An antibody approaching this site has to cope with charge and grease side by side. The target, a DUF2017 domain-containing protein from Actinomycetaceae, presents helices and loops where glutamates, aspartates and a few arginines lie among hydrophobic side chains. Covering the oily surface means taking water away from the charged groups beside it.

Target sequence: MRCFLPLVASELCGDLPVRELVTPSTGATSAEEREWFEYEAAVAASLISLELVRDLEEPTQRRIVVALEGDPVWENVEAILVDGLEAEPLVRRACAARTQEEADEVVEELLDALLEWFDVSERVQLCQALNSHN

Starting antibody Fv, heavy and light variable domains: VH: EVQLVQSGAEVKKPGASVKVSCKASGYTFTSSGIHWVRQAPGQGLEWIGGILPRYGDEIYRRKFQGRVTMTADTSTSTVYMELSSLRSEDTAVYYCARNLVFIFDYWGQGTLVTVSS VL: DVQVTQSPSSLSASVGDRVTITCRSSQSSPLSKYRNSISWYLHKPGKAPQLLIYETSKRASGVPDRFSGSGSGTDFTLTISSLQPEDFATYYCMQRILFFATFGQGTKVEIK

Residues are numbered sequentially along each chain, without an antibody numbering scheme. All structures and binding effects described here were predicted by computation, and none was measured.

## Variant 1: Three asparagines and a tyrosine

With asparagine in place of heavy Tyr55, heavy Asp57 and light Phe99, and tyrosine in place of light Arg35, predicted binding was weaker than for the starting design. Light Phe99 had nestled among the target's Leu50, Glu51, Arg54, Ala94 and Cys95, whereas asparagine offered only a hydrogen bond to target Asp55. Losing that packing was a plausible cost, though the simultaneous changes prevented a firm attribution.

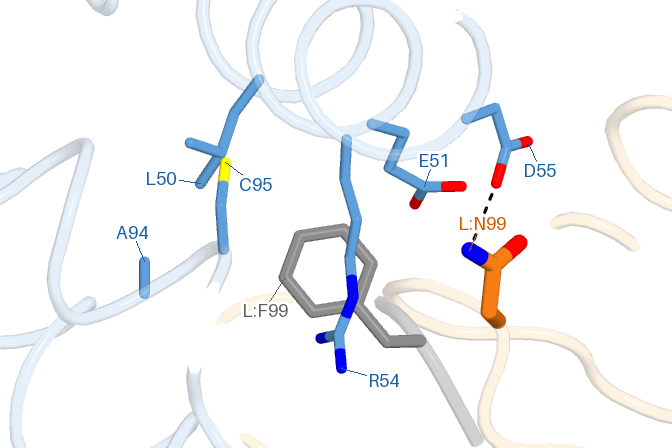
Asparagine (orange) in place of light Phe99 (gray), with target residues including Leu50, Arg54 and Asp55 in blue. Only one of the repeated predictions is pictured each time, with dashes for its possible hydrogen bonds; only those that persist from model to model count as bonds in the text.

## Variant 2: Removing a hydroxyl

Phenylalanine in place of heavy Tyr55 was predicted to be harmless but no improvement. The ring still rested against target Glu57, while a backbone hydrogen bond to that residue disappeared. The tyrosine hydroxyl apparently contributed little.

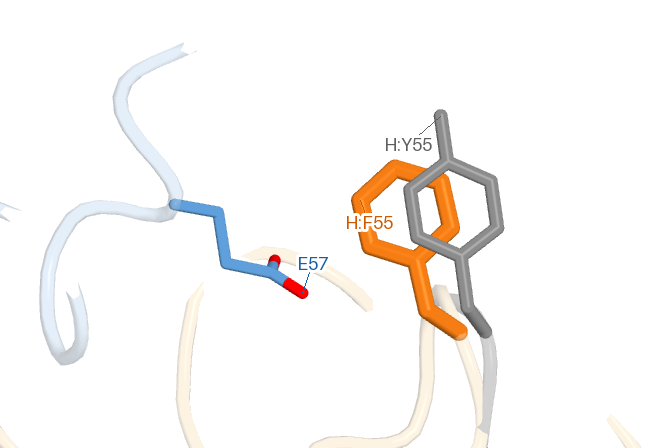
Phenylalanine in place of heavy Tyr55 beside target Glu57, with the old binder laid onto the new pose.

## Variant 3: An amide in CDR-L1

Asparagine in place of light Tyr34 was computed to be unfavorable. Tyrosine had lain against Glu40 and Val43 on a target helix, and asparagine only grazed Glu40 and Ala44 there. The small polar side chain probably covered too little of this partly hydrophobic surface.

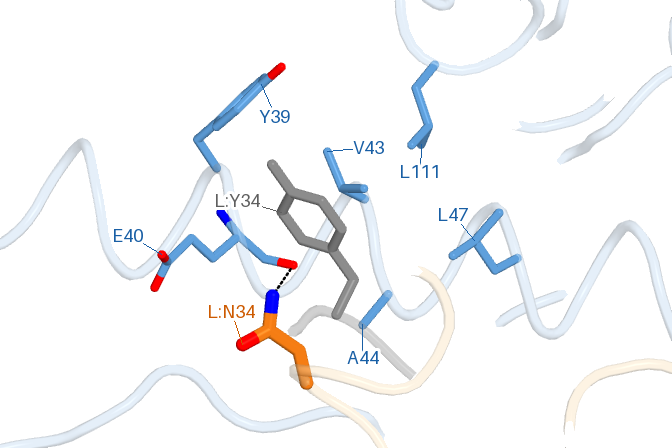
Asparagine in place of light Tyr34, near target Glu40, Val43 and Ala44.

## Variant 4: A hydroxyl in CDR-L3

Tyrosine in place of light Phe100 was predicted to diminish binding. Phenylalanine had packed along target Arg98, Thr99 and Gln100. Tyrosine gained a hydrogen bond to the Thr99 backbone but let go of Arg98, and neighboring light Phe99 lost touch with target Leu50. Accommodating the hydroxyl may have disturbed both rings.

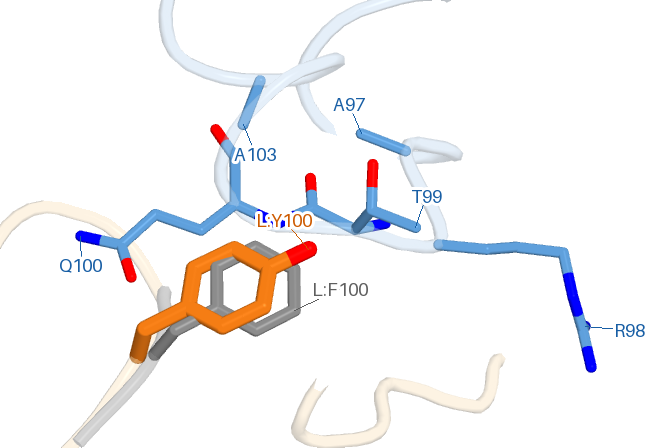
Tyrosine in place of light Phe100, beside target Arg98, Thr99 and Gln100.

## Variant 5: Two light-chain loops

This variant put lysine in place of light Pro30 and light Arg96, tryptophan in place of light Tyr34, and threonine in place of light Phe100. Predicted binding was far weaker. The antibody shifted on the target, and the salt bridge from light position 96 moved from target Glu51 to Asp55. Tryptophan settled on target Leu47, while threonine retained only target Gln100. No single change could be blamed.

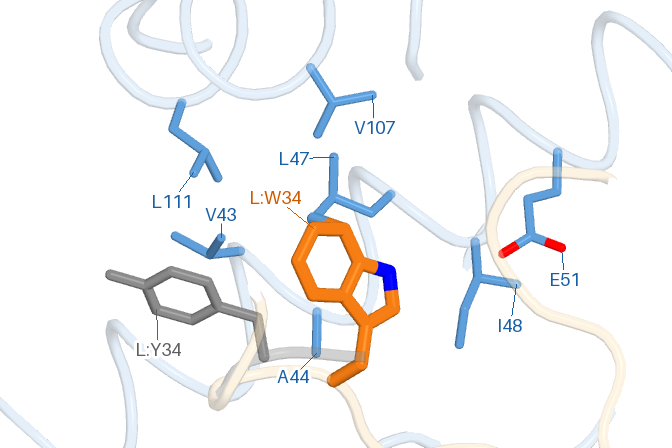
Tryptophan in place of light Tyr34, near target Val43, Ala44 and Leu47.

## Variant 6: Serine in CDR-H3

Serine in place of heavy Asn99 left predicted binding about the same. Asparagine had hydrogen-bonded to target Asp55, and serine found no lasting partner. That bond seemed dispensable, perhaps because water could serve the carboxylate equally well.

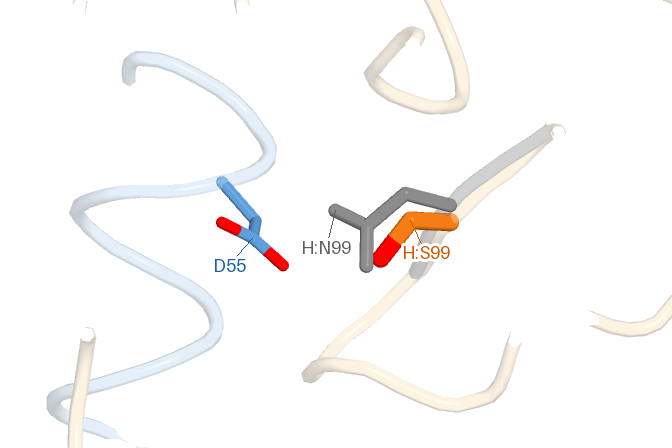
Serine in place of heavy Asn99, with target Asp55.

## Variant 7: An acid in CDR-H2

Aspartate in place of heavy Ile59 was computed to be strongly unfavorable. Packing against target Arg54 gave way to a salt bridge with it, while light Arg96 lost its salt bridge to target Glu51. The new ion pair probably could not repay the cost of dehydrating a carboxylate near an already acidic surface.

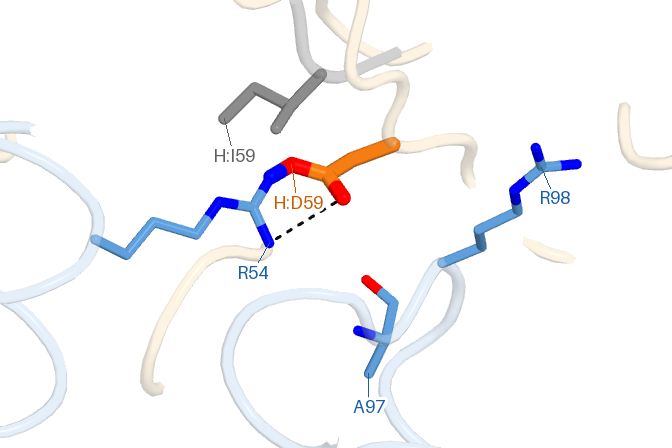
Aspartate in place of heavy Ile59, near target Arg54, Ala97 and Arg98.

## Variant 8: Three histidines and a valine

Histidine in place of heavy Val101, light Leu31 and light Phe100, together with valine in place of heavy Ile59, was predicted to be harmful. Heavy position 101 lost its hold on target Glu51, Leu52 and Asp55, and light His100 kept only target Gln100. Light His31 hydrogen-bonded to target Asp104 but left Leu111, while heavy Val59 touched target Arg98 instead of Arg54. Lost packing may have outweighed the new polar contacts.

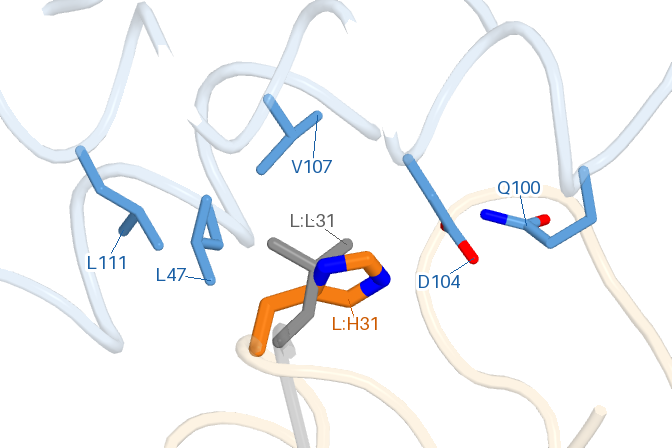
Histidine in place of light Leu31, among target Leu47, Asp104, Val107 and Leu111.

## Variant 9: A ring at heavy position 52

Tyrosine in place of heavy Leu52 was predicted to boost binding. It preserved leucine's packing against target Arg54, Asp55 and Glu57 and added a hydrogen bond to Asp55. The gain plausibly came from reaching a carboxylate without surrendering existing contacts. This variant replaced the starting design as the best design so far.

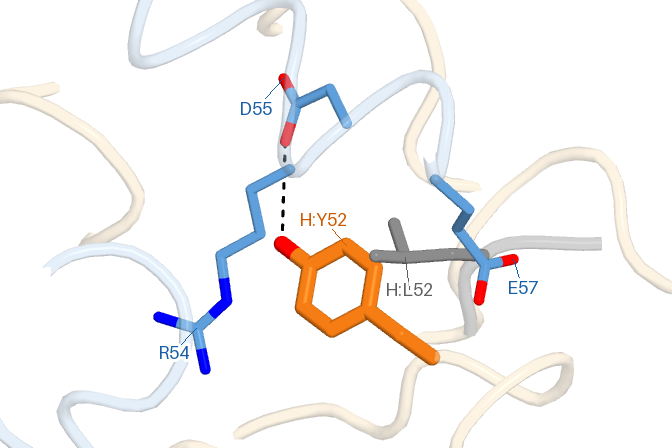
Tyrosine in place of heavy Leu52, beside target Arg54, Asp55 and Glu57.

## Variant 10: Isoleucine in CDR-H1

On that new background, isoleucine in place of heavy Ser31 was computed to be neutral and was not kept. Serine had merely brushed target Asp55, Leu56 and Glu57, and isoleucine brushed only Asp55. The position seemed too peripheral for added hydrophobic bulk to matter.

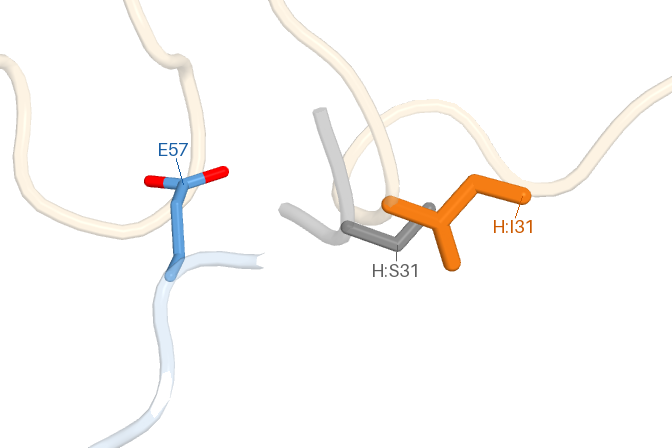
Isoleucine in place of heavy Ser31, with target Glu57.

## Variant 11: Changes across three loops

Asparagine in place of heavy Arg54, aspartate in place of heavy Ile59, serine in place of heavy Phe102 and leucine in place of light Phe100 made predicted binding far weaker. Heavy Arg54 had bonded to target Glu57, heavy Phe102 had covered target Ile48, Glu51 and Leu52, and the other two had both touched target Arg98. The variant could not be placed reliably, leaving its contacts unknown. The aspartate was one suspect, having been predicted to be very harmful alone.

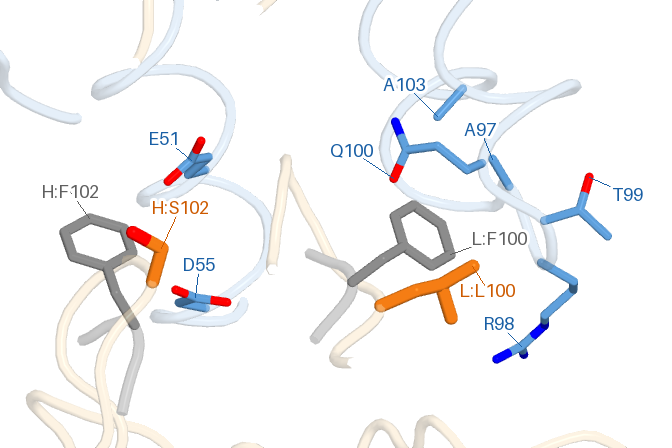
Leucine in place of light Phe100 and serine in place of heavy Phe102, with target residues including Glu51, Asp55 and Gln100.

## Variant 12: Histidine in CDR-L3

With histidine in place of light Leu98, predicted binding was essentially unchanged. Leucine had leaned on target Glu51. Histidine bonded to it through the backbone, hydrogen-bonded to target Asp104 and touched target Val107. Meanwhile light Leu31 lost Val107 and heavy Tyr52 lost target Arg54, so gains and losses may have canceled. Leucine stayed.

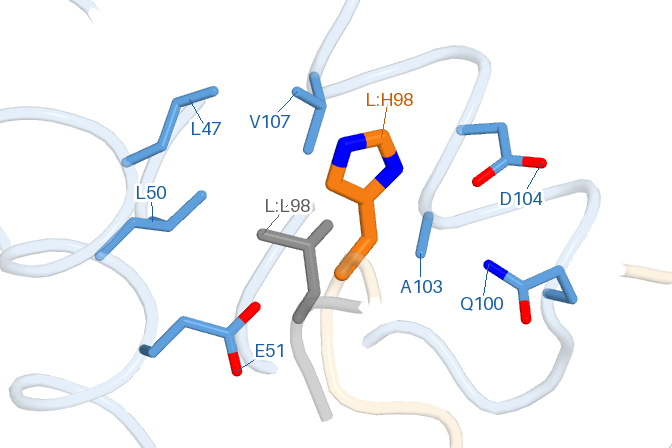
Histidine in place of light Leu98, near target Glu51, Asp104 and Val107.

## Variant 13: An indole at light position 100

Tryptophan in place of light Phe100 was predicted to diminish binding sharply. It touched target Arg98, Thr99, Gln100 and Ala103, as phenylalanine had, and reached Ala97 too, so the contacts did not explain the result. Taken with the earlier tyrosine, it suggested a position intolerant of anything larger than phenylalanine.

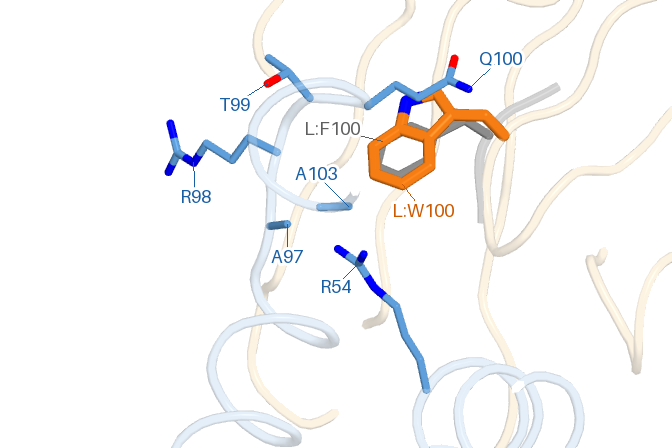
Tryptophan in place of light Phe100, alongside target Ala97, Arg98, Thr99, Gln100 and Ala103.

## Variant 14: One heavy and three light changes

Phenylalanine in place of heavy Tyr52 came with leucine in place of light Ser29, methionine in place of light Tyr34 and aspartate in place of light Glu55. The combination was computed to be highly unfavorable, and no trustworthy binding arrangement emerged. It removed the hydroxyls of heavy Tyr52 and light Ser29, residues that had hydrogen-bonded to target Asp55 and Asp104, and the light-chain ring that had covered target Val43 and Leu111. Light Glu55 had only skimmed target Glu20. Each change's share remained unclear.

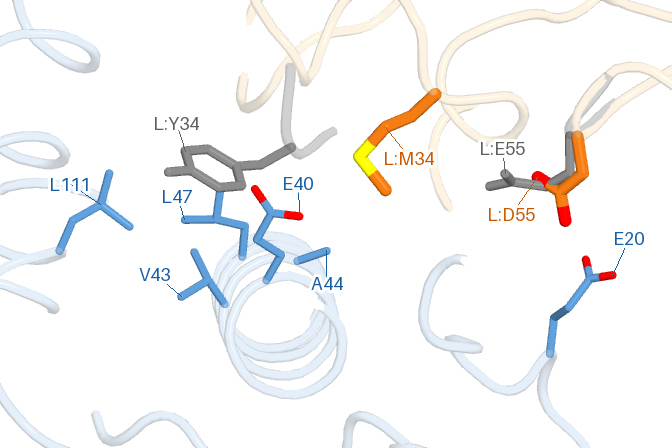
Methionine in place of light Tyr34 and aspartate in place of light Glu55, laid onto the earlier design's pose near target Glu20, Val43 and Leu111.

## Variant 15: A ring at light position 35

Tyrosine in place of light Arg35, this time alone, was predicted to be helpful. Arginine had stretched across target Leu47 and Ile48 and formed a salt bridge with Glu51, whereas tyrosine touched just Ile48. Heavy Val101 also reached Ile48, and heavy Arg54 gained a hydrogen bond to the backbone of target Leu56. A neutral ring may have suited this oily stretch of helix better than a charge did. The change joined heavy Tyr52 in the best design so far, showing how a combination like the first variant can hide a useful member.

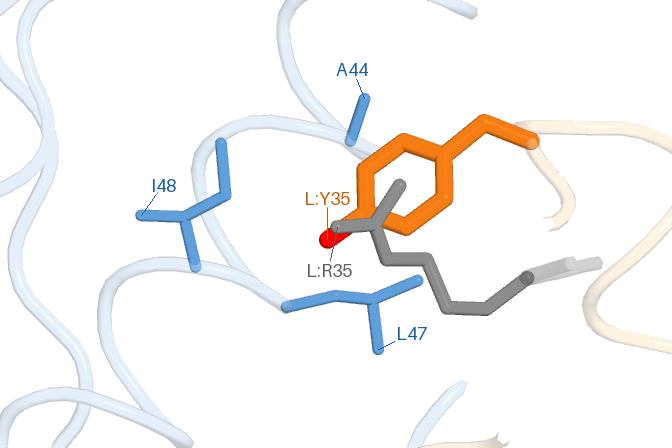
Tyrosine in place of light Arg35 near target Ala44, Leu47 and Ile48, with the old binder laid onto the new pose.

## Variant 16: Two tyrosines, histidine and lysine

Predicted binding was weaker with histidine in place of heavy Arg54, lysine in place of heavy Phe102, and tyrosine in place of heavy Gly56 and light Phe100. Heavy Tyr56 spread over the target around Val53, Glu58 and Cys95, and lysine paired with target Glu51. However, histidine lost the bond to target Leu56, heavy positions 101 and 102 both left target Ile48, and light Tyr100 held only target Gln100. That last change, computed to be unfavorable alone, probably contributed.

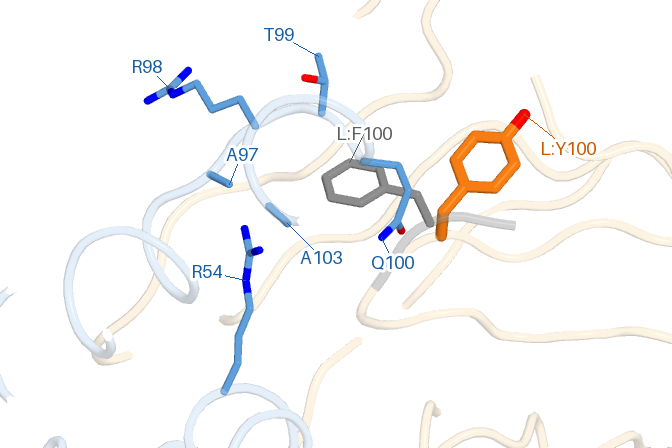
Tyrosine in place of light Phe100, with target Arg98, Thr99, Gln100 and Ala103.

## Variant 17: Two heavy-chain loops

Arginine in place of heavy Tyr55, asparagine in place of heavy Asp57, isoleucine in place of heavy Asn99 and proline in place of heavy Phe102 together made predicted binding stronger, and all were kept. Arginine retained the backbone hydrogen bond to target Glu57 and added bonds to the backbone of Glu58 and Pro59. Asparagine traded a salt bridge with target Arg54 for contact with Ala96. Isoleucine packed against target Asp55 instead of hydrogen-bonding to it, and proline gave up the ring's contacts with target Ile48 and Glu51.

A more positive CDR-H2 may have suited the acidic target loop, and proline may have stiffened CDR-H3, but none of these changes was tested alone.

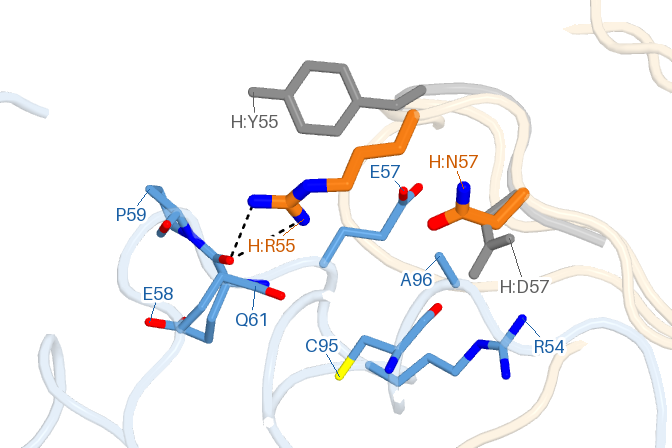
Arginine in place of heavy Tyr55 and asparagine in place of heavy Asp57 near target Glu57, Glu58, Pro59 and Ala96, with the old binder laid onto the new pose.

## What the target wants

Variant 17 was the best overall, with predicted binding far stronger than at the start. It carried heavy Tyr52, Arg55, Asn57, Ile99 and Pro102, plus light Tyr35.

Final sequence: VH: EVQLVQSGAEVKKPGASVKVSCKASGYTFTSSGIHWVRQAPGQGLEWIGGIYPRRGNEIYRRKFQGRVTMTADTSTSTVYMELSSLRSEDTAVYYCARILVPIFDYWGQGTLVTVSS VL: DVQVTQSPSSLSASVGDRVTITCRSSQSSPLSKYYNSISWYLHKPGKAPQLLIYETSKRASGVPDRFSGSGSGTDFTLTISSLQPEDFATYYCMQRILFFATFGQGTKVEIK

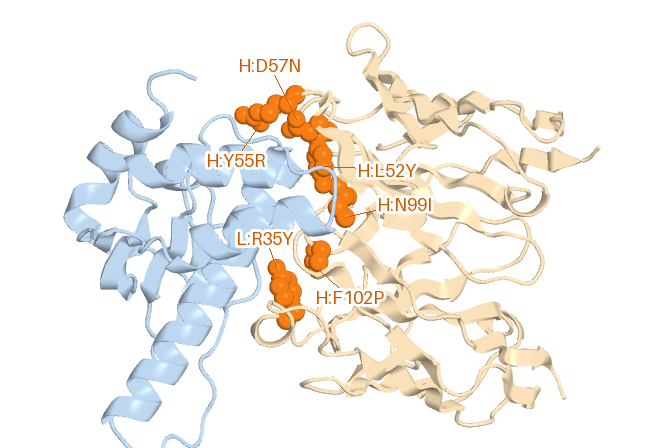
The whole final complex, with the target pale blue, the binder pale orange and the side chains that differ from the start as orange spheres.

On the light chain, the predictions favored aromatic side chains against the target's helices. Light Tyr34 and Tyr35 covered the patch around target Val43 and Leu47, with Tyr35 also hydrogen-bonding to target Glu51 in the final model. Light Phe99 sat among target Leu50, Arg54 and Ala94, though it was never changed alone. Light position 100, against target Thr99, Gln100 and Ala103, preferred phenylalanine to either tyrosine or tryptophan.

On the heavy chain, they favored packing combined with hydrogen bonding along target residues 54 to 59. That meant tyrosine at heavy position 52 and, with less direct evidence, arginines at heavy 54 and 55. Nonpolar heavy Ile59 and Val101 lay against target Arg54 and Leu52 respectively, while heavy positions 31 and 99 and light position 98 tolerated change.

The predictions argued against aspartate at heavy position 59, a small polar residue at light position 34, and replacing light Phe100. They also cautioned against chasing salt bridges: at this site, an added ion pair could accompany weaker predicted binding, and a lost one stronger.